Researcher: The target is the ribosome-associated protein YjgA from Piscirickettsia, possibly just one domain of it. The site is mostly helical, mixing charged side chains with hydrophobic ones. The binder is a nanobody, numbered sequentially along its chain rather than by an antibody scheme.

The target sequence is: MQEDNEFDYKSKSQVKRELLEITVIAEQLILLTEIQIKKIPLADHILAQVAKGRKLSKIARKRHIQYVSKLLRNEDNLSEIIGAFEKIRK

The starting nanobody is: QLQLVESGGGLVQPGGSLRLSCEASGFTVSIQTMYWYRQAPGKQRELVAFIDPRGSTDYADSVKGRFTISRDNAKNTVYLQMNSLRPEDTAIYYCAKNGYKKGSSSLYWGKGTPVTVSS

Here is the predicted structure of the unmutated complex.
């Protein structure tokens, strides 16, 4: 009997931990170079927000990272985005 | 290709210590929540501990004060230091992480490393 399955069920704790993981990725996307970011399959509106985040002060950037994280969470290709990001970080 | 390889299990006397290692490849442990689970014979897998990307940790009540999860980002490795081991800690120990498949919250599991606590 499998303990994990592919059907959609998530505890509140799992959702919270996934959000943190995505937020960390959003934070690090803002630090990437233009060349690096182009290798990640980000939608244009998310690319614009990443570029905006690089120009923000430390406090404003922190709030902006949360917004980028929310956009990423809603993307159909999130797993591809994470995979591409991991290749760049290696 | 993602891979999790646990090691460090073995036979130990009650009160003894073991350190388990989970070496990861294909992803970065420092940006993922990493988990240790265990499965005793005839029982369901249960969460033992986790460490999140910010370094925050938590533990099952049955292991608090005895087990410590940590990581070495340079080696892309997660550890479980197990002290004051008891016979009820006997299990196969698994390293795990979240999967990001749309519509799914499946965990990605390692192969497991057996731990036996017995006199």
């Amino acid at each position: 009997m499998q303990e994990d399955n592919e059907f959609d069920y998530k505890s509140k704790s799992q959702v919270k931990r996934e959000l943190l993981e995505i937020t960390v990725i959003a934070e690090q996307l803002i630090l990437l170079t233009e060349i690096q970011i182009k290798k990640i399959p980000l939608a244009d509106h998310i690319l614009a927000q990443v570029a905006k985040g690089r120009k923000l002060s430390k406090i404003a950037r922190k709030r902006h990272i949360q917004y980028v994280s929310k956009l990423l969470r809603n993307e159909d290709n999130l797993s591809e985005i994470i995979g591409a990001f991991e290749k760049i970080r290696k | 290709q993602l891979q999790l390889v646990e090691s460090g299990g073995g036979l130990v006397q009650p009160g003894g210590s073991l350190r388990l290692s989970c070496e990861a490849s294909g992803f970065t442990v420092s940006i993922q929540t990493m988990y240790w689970y265990r499965q005793a014979p005839g029982k369901q897998r249960e969460l033992v501990a986790f460490i999140d990307p910010r370094g925050s940790t938590d533990y099952a009540d049955s292991v608090k004060g005895r087990f410590t999860i940590s990581r070495d980002n340079a080696k892309n490795t997660v550890y479980l230091q197990m002290n004051s081991l008891r016979p009820e800690d006997t299990a196969i120990y698994y390293c795990a992480k979240n999967g990001y498949k749309k519509g799914s919250s499946s965990l990605y599991w390692g192969k497991g490393t057996p731990v036996t606590v017995s006199s």

Modeller: Every structure and outcome here is a prediction, and none comes from measurement.

Researcher: What happens with asparagine in place of Thr33 in CDR1 and glutamine in place of Ser105 in CDR3? On the target, the threonine touches Arg17 and hydrogen-bonds to Glu21, while the serine touches Lys10 and bonds to Gln14 and the Tyr9 backbone.

Modeller: The variant ranks lower than the starting design and has no reliable pose. Small hydroxyl side chains may fit better than amides, but the two effects cannot be separated.

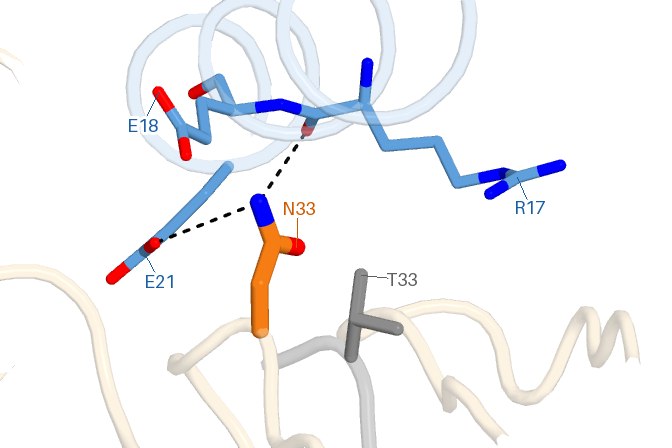
Asparagine in place of Thr33, with the old side chain gray, the new one orange, and target residues Arg17, Glu18 and Glu21 blue. Only one of the repeated predictions is pictured each time, with dashes for its possible hydrogen bonds; the text counts only contacts that most of the models share.

Researcher: And valine in place of Ser104, a CDR3 residue that only grazes the target's Lys10?

Modeller: It scores below the start. Its contacts are too uncertain to explain why, though a branched side chain might restrict the loop.

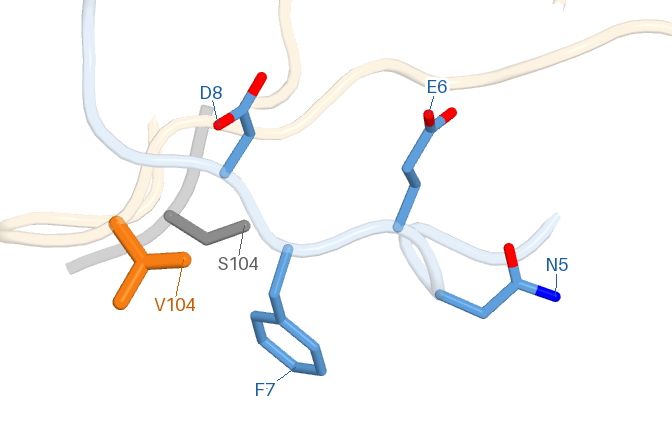
Valine in place of Ser104, with target residues Asn5, Glu6, Phe7 and Asp8.

Researcher: In CDR2, what about glycine in place of Pro53, which rests against the target's Leu20, Glu21 and Val24?

Modeller: The modelled interaction gets weaker, and the binder's placement is unclear. Glycine probably gives up both the ring's packing surface and its rigidity.

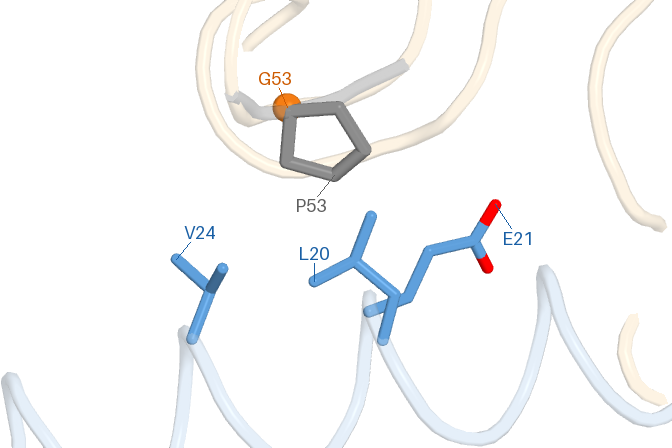
Glycine in place of Pro53, overlaid on the earlier pose with target residues Leu20, Glu21 and Val24.

Researcher: Take aspartate in place of Tyr35 with methionine in place of Tyr100. In CDR1, Tyr35 lies against the target's Arg17 and hydrogen-bonds to it. In CDR3, Tyr100 contacts the target's Glu18, Glu21, Ser79 and Ile82, with a hydrogen bond to Glu21.

Modeller: That pair is predicted to weaken binding. No dependable pose emerges, but losing the ring and hydroxyl at either position could be responsible.

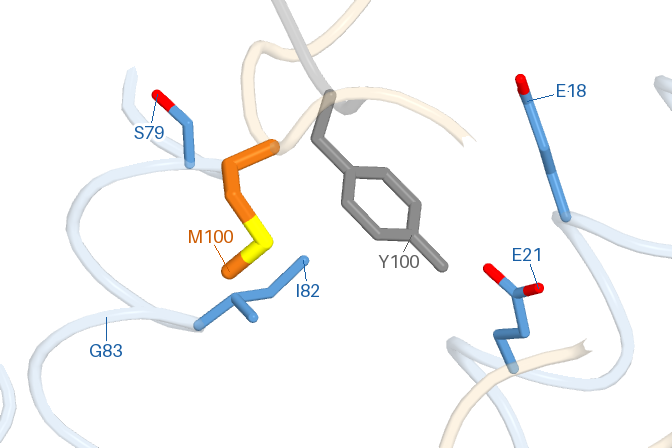
Methionine in place of Tyr100, overlaid on the earlier pose with target residues including Glu18, Glu21 and Ile82.

Researcher: How about lysine in place of Tyr100 and histidine in place of Ser105, altering those same contacts around the target's Glu21 and Lys10?

Modeller: The modelled interface deteriorates, leaving the new contacts unresolved. Lysine might seem suited to nearby glutamates, yet charge may not replace aromatic packing. The histidine could also contribute.

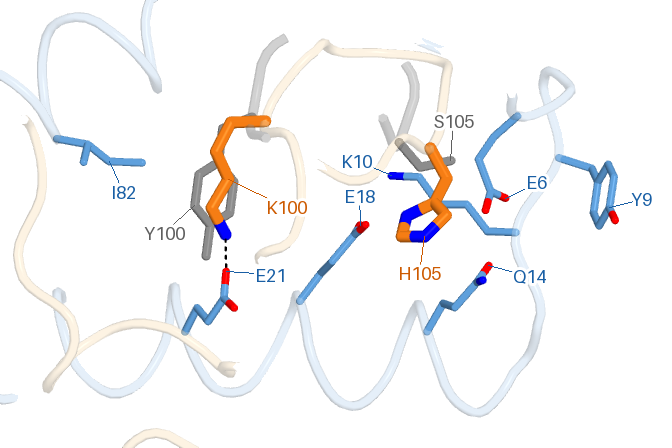
Lysine in place of Tyr100 and histidine in place of Ser105, with target residues including Lys10, Gln14, Glu21 and Ile82.

Researcher: What of leucine in place of Asp52 and isoleucine in place of Arg54? Both original CDR2 residues touch the target's Leu20.

Modeller: This ranks lower than the start, without a trustworthy pose. A neighbouring leucine does not guarantee that hydrophobic replacements fit; the charged residues may support the loop's shape or its exposure to water.

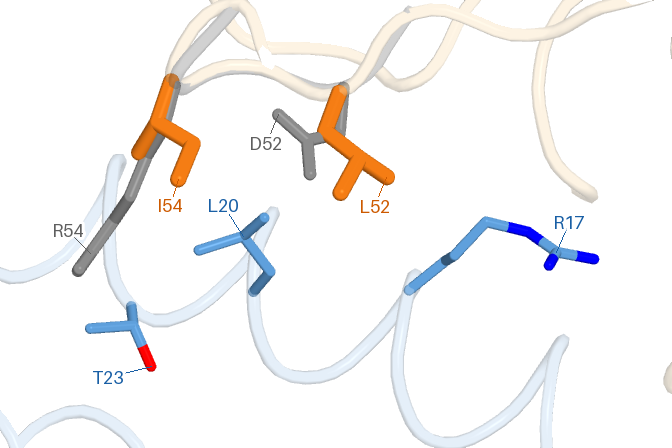
Leucine in place of Asp52 and isoleucine in place of Arg54, overlaid on the earlier pose with target residues Arg17, Leu20 and Thr23.

Researcher: And tryptophan in place of Tyr100 alone, where the tyrosine meets the target's Glu21 and Ile82?

Modeller: The variant scores below the starting design, which remains the current lead. Its placement is uncertain, but the larger ring may not reproduce tyrosine's fit and hydrogen bond.

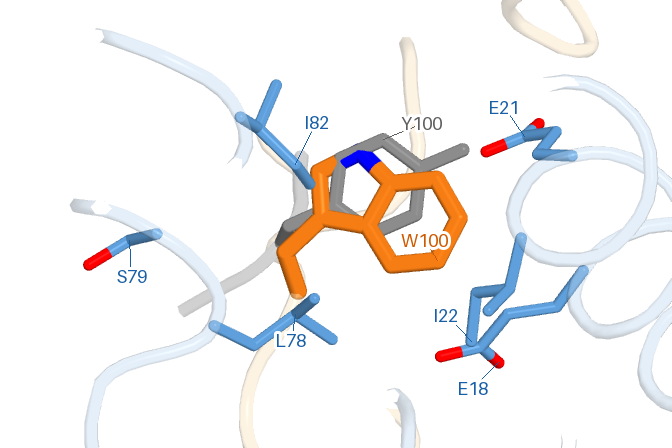
Tryptophan in place of Tyr100, with target residues including Glu21, Ile22, Leu78 and Ile82.

Researcher: What does glutamate in place of Pro53 do, at the proline's contact with the target's Leu20, Glu21 and Val24?

Modeller: It is predicted to weaken binding, and no clear pose results. Repulsion from Glu21 is possible, although losing proline's shape would account for both this and the glycine result.

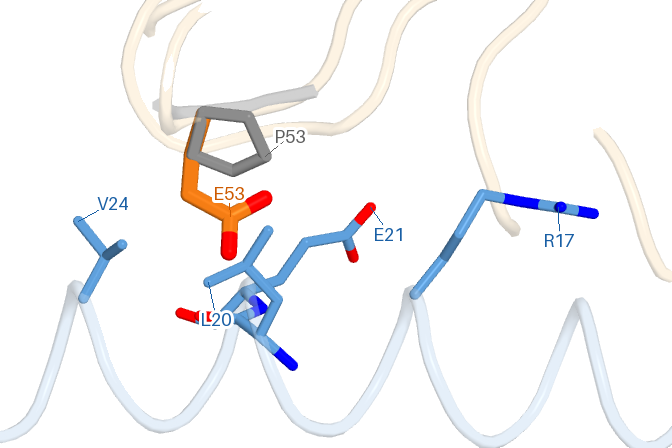
Glutamate in place of Pro53, overlaid on the earlier pose with target residues Arg17, Leu20, Glu21 and Val24.

Researcher: In CDR1, what about tryptophan in place of Ile31, which sits against the target's Val24 and Phe85?

Modeller: The modelled interface improves, making this the current lead. Tryptophan keeps those contacts, reaches the target's Gln28, Glu86 and Arg89, and hydrogen-bonds to the Arg89 backbone. Its broad ring probably helps by covering more surface while supplying a hydrogen-bond donor.

Nearby, the binder's Gln32 gains a hydrogen bond to Glu86, while its Thr28 trades a side-chain bond to that glutamate for packing. The binder's Thr33 and Pro53 lose their packing against target Arg17 and Leu20, respectively.

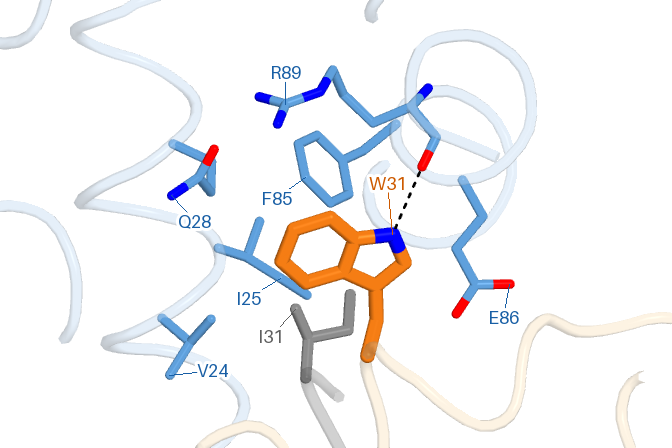
Tryptophan in place of Ile31, with target residues including Val24, Gln28, Phe85, Glu86 and Arg89.

Researcher: Take lysine in place of Thr28 with glutamate in place of Phe50. The threonine touches the target's Glu86 and bonds to it through the binder backbone; the CDR2 phenylalanine lies against the target's Arg17.

Modeller: That ranks far lower than the current lead, with no reliable placement. Both charges look complementary, but they may not compensate for lost packing at one or both positions.

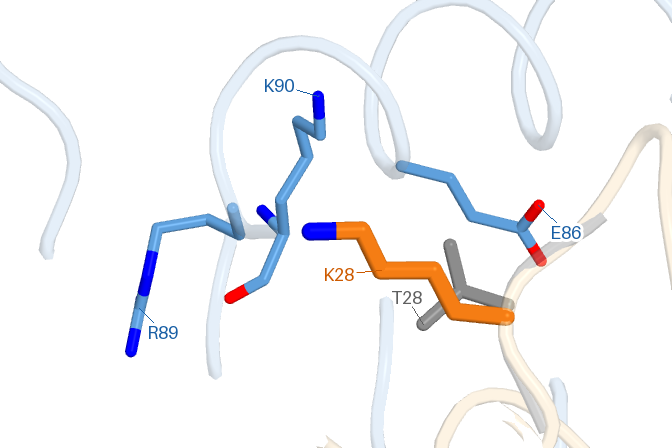
Lysine in place of Thr28, overlaid on the earlier pose with target residues Glu86, Arg89 and Lys90.

Researcher: In CDR3, how about leucine in place of Gly99 and asparagine in place of Ser106? The glycine has no consistent target contact, and the serine just brushes the target's Gln14.

Modeller: The modelled interaction gets weaker. With the pose uncertain, contacts offer no explanation, and neither mutation can be singled out.

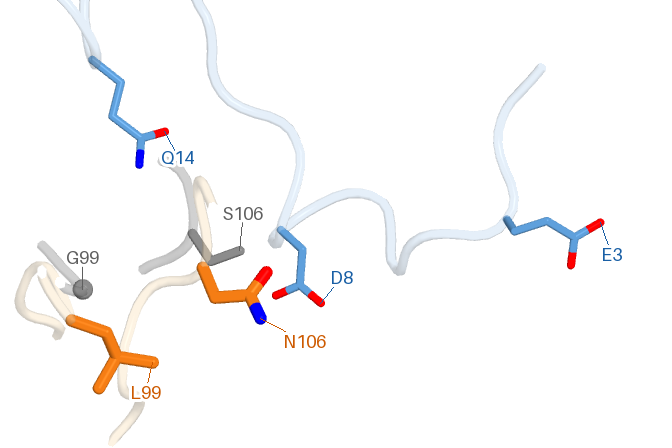
Leucine in place of Gly99 and asparagine in place of Ser106, with target residues Glu3, Asp8 and Gln14.

Researcher: And glycine in place of Lys101, another CDR3 residue without a persistent partner on the target?

Modeller: It scores above the current lead and is carried forward alongside Trp31. The pose shifts, the glycine backbone hydrogen-bonds to the target's Lys10, and the binder's Lys102 loses its salt bridge to target Asp76. Glycine's flexibility may let the loop present its backbone more favorably.

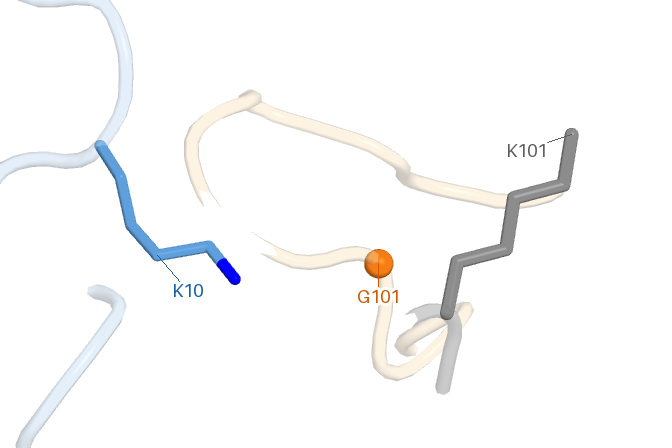
Glycine in place of Lys101, with target residue Lys10.

Researcher: What about phenylalanine in place of Tyr100? The tyrosine now nestles against the target's Glu21, Ile22, Leu78 and Ile82, still hydrogen-bonding to Glu21.

Modeller: The modelled interface deteriorates sharply, and no dependable pose remains. Only the hydroxyl is removed, which suggests that its bond to Glu21 matters. That fits the methionine, lysine and tryptophan variants too, since none keeps a hydroxyl on a ring.

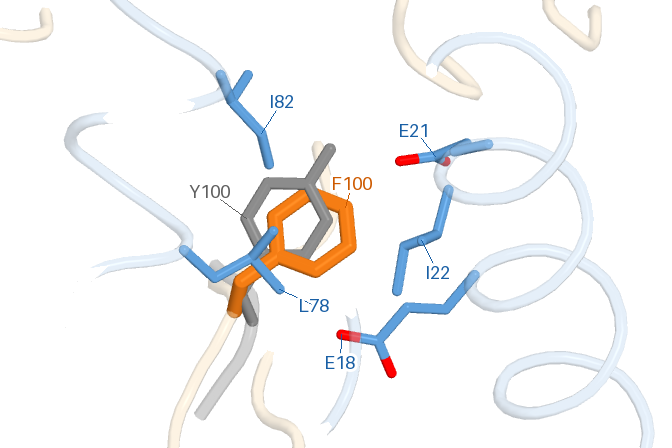
Phenylalanine in place of Tyr100, with target residues Glu18, Glu21, Ile22, Leu78 and Ile82.

Researcher: How does tyrosine in place of Thr28 fare, given the threonine's packing and backbone bond with the target's Glu86?

Modeller: It scores far below the current lead, and its contacts cannot be assigned. Together with the lysine-containing variant, this suggests that the position suits a compact side chain.

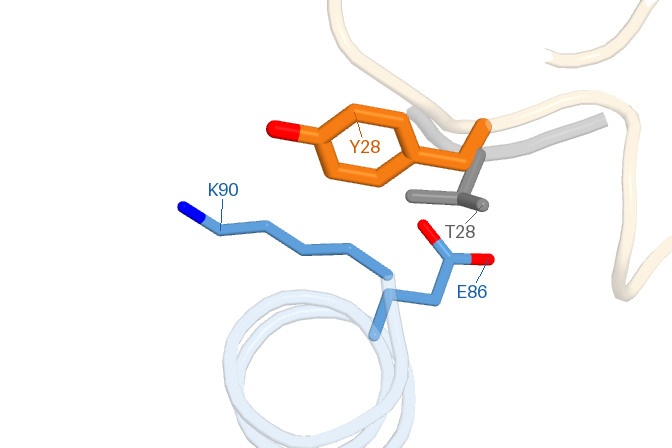
Tyrosine in place of Thr28, with target residues Glu86 and Lys90.

Researcher: What about leucine in place of Gly99 by itself? That glycine still makes no consistent target contact.

Modeller: The variant ranks higher and becomes the current lead. Leucine has no stable target contact either, but the pose shifts. The binder's Ser105 gains hydrogen bonds to target Lys10 and Glu18, while its Asn98 stops packing against Glu18. The benefit is probably indirect, through loop shape. The earlier pairing included Asn106 and lacked Gly101, and either difference could explain the contrast.

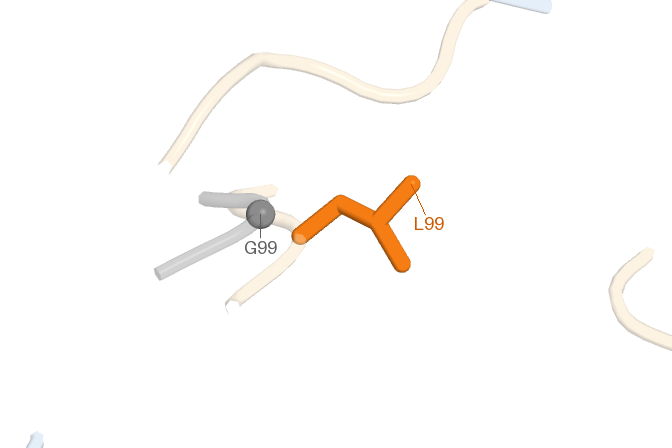
Leucine in place of Gly99, with no target residue close enough to be drawn.

Researcher: In CDR1, take glycine in place of Ser30 and asparagine in place of Gln32. The serine has no regular target contact; the glutamine touches the target's Glu21 and hydrogen-bonds to its Glu86.

Modeller: The pair is predicted to strengthen binding greatly, and both mutations are kept. Asn32 retains the Glu86 bond without the Glu21 contact, and Gly30 finds no steady partner. Elsewhere, the binder's Tyr35 and Asn98 gain hydrogen bonds to target Gln14, its Ser105 backbone bonds to target Lys10, and its Arg54 leaves target Leu20. A more flexible loop with a shorter amide may let the whole binder settle differently, though neither mutation can take the credit alone.

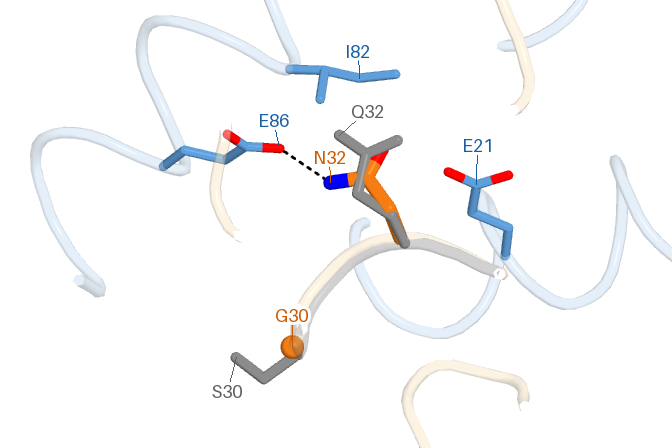
Glycine in place of Ser30 and asparagine in place of Gln32, with target residues Glu21, Ile82 and Glu86.

Researcher: Which design comes out best overall?

Modeller: That one, carrying Gly30, Trp31, Asn32, Leu99 and Gly101. It ranks far higher than the start, and its interface is predicted with confidence.

Its sequence is: QLQLVESGGGLVQPGGSLRLSCEASGFTVGWNTMYWYRQAPGKQRELVAFIDPRGSTDYADSVKGRFTISRDNAKNTVYLQMNSLRPEDTAIYYCAKNLYGKGSSSLYWGKGTPVTVSS

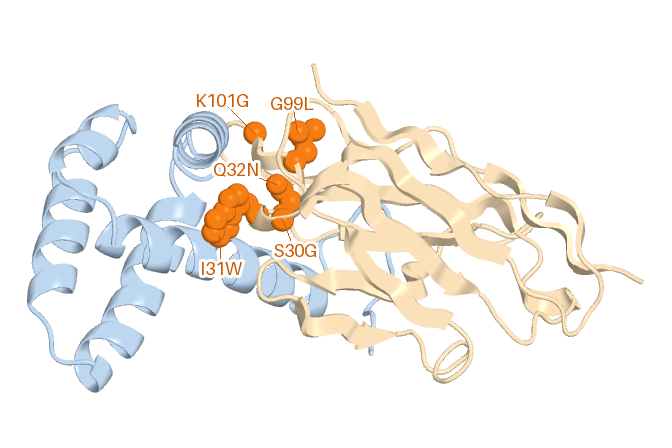
The whole final complex, with the target pale blue, the binder pale orange, and side chains that differ from the start as orange spheres.

Researcher: So what does this target want from a binder?

Modeller: The predictions favor aromatic anchors that also hydrogen-bond. Tryptophan at binder position 31 spans the target's Val24 and Phe85 and bonds to its Arg89 backbone. Tyrosine at 100 lies against the target's Ile22, Leu78 and Ile82 and bonds to Glu21.

Around these, they favor compact binder residues: Thr28 and Asn32 at target Glu86, Pro53 against target Glu21 and Val24, and Ser105 bonding to target Lys10 and Glu18. The best model also has the binder's Tyr35 and Phe50 against target Arg17, its Asn98 bonding to target Gln14 and Glu21, and its Arg54 in a salt bridge with target Glu27, although no variant isolates their roles. Loop shape appears to matter too, with Gly101, Leu99 alongside it, and Gly30 paired with Asn32 all favored.

The predictions argue against replacing the binder's Tyr100, even with another aromatic, removing Pro53, enlarging Thr28 or putting valine at 104. They also caution against trading existing packing for a side chain that merely matches a neighbour's charge or hydrophobicity.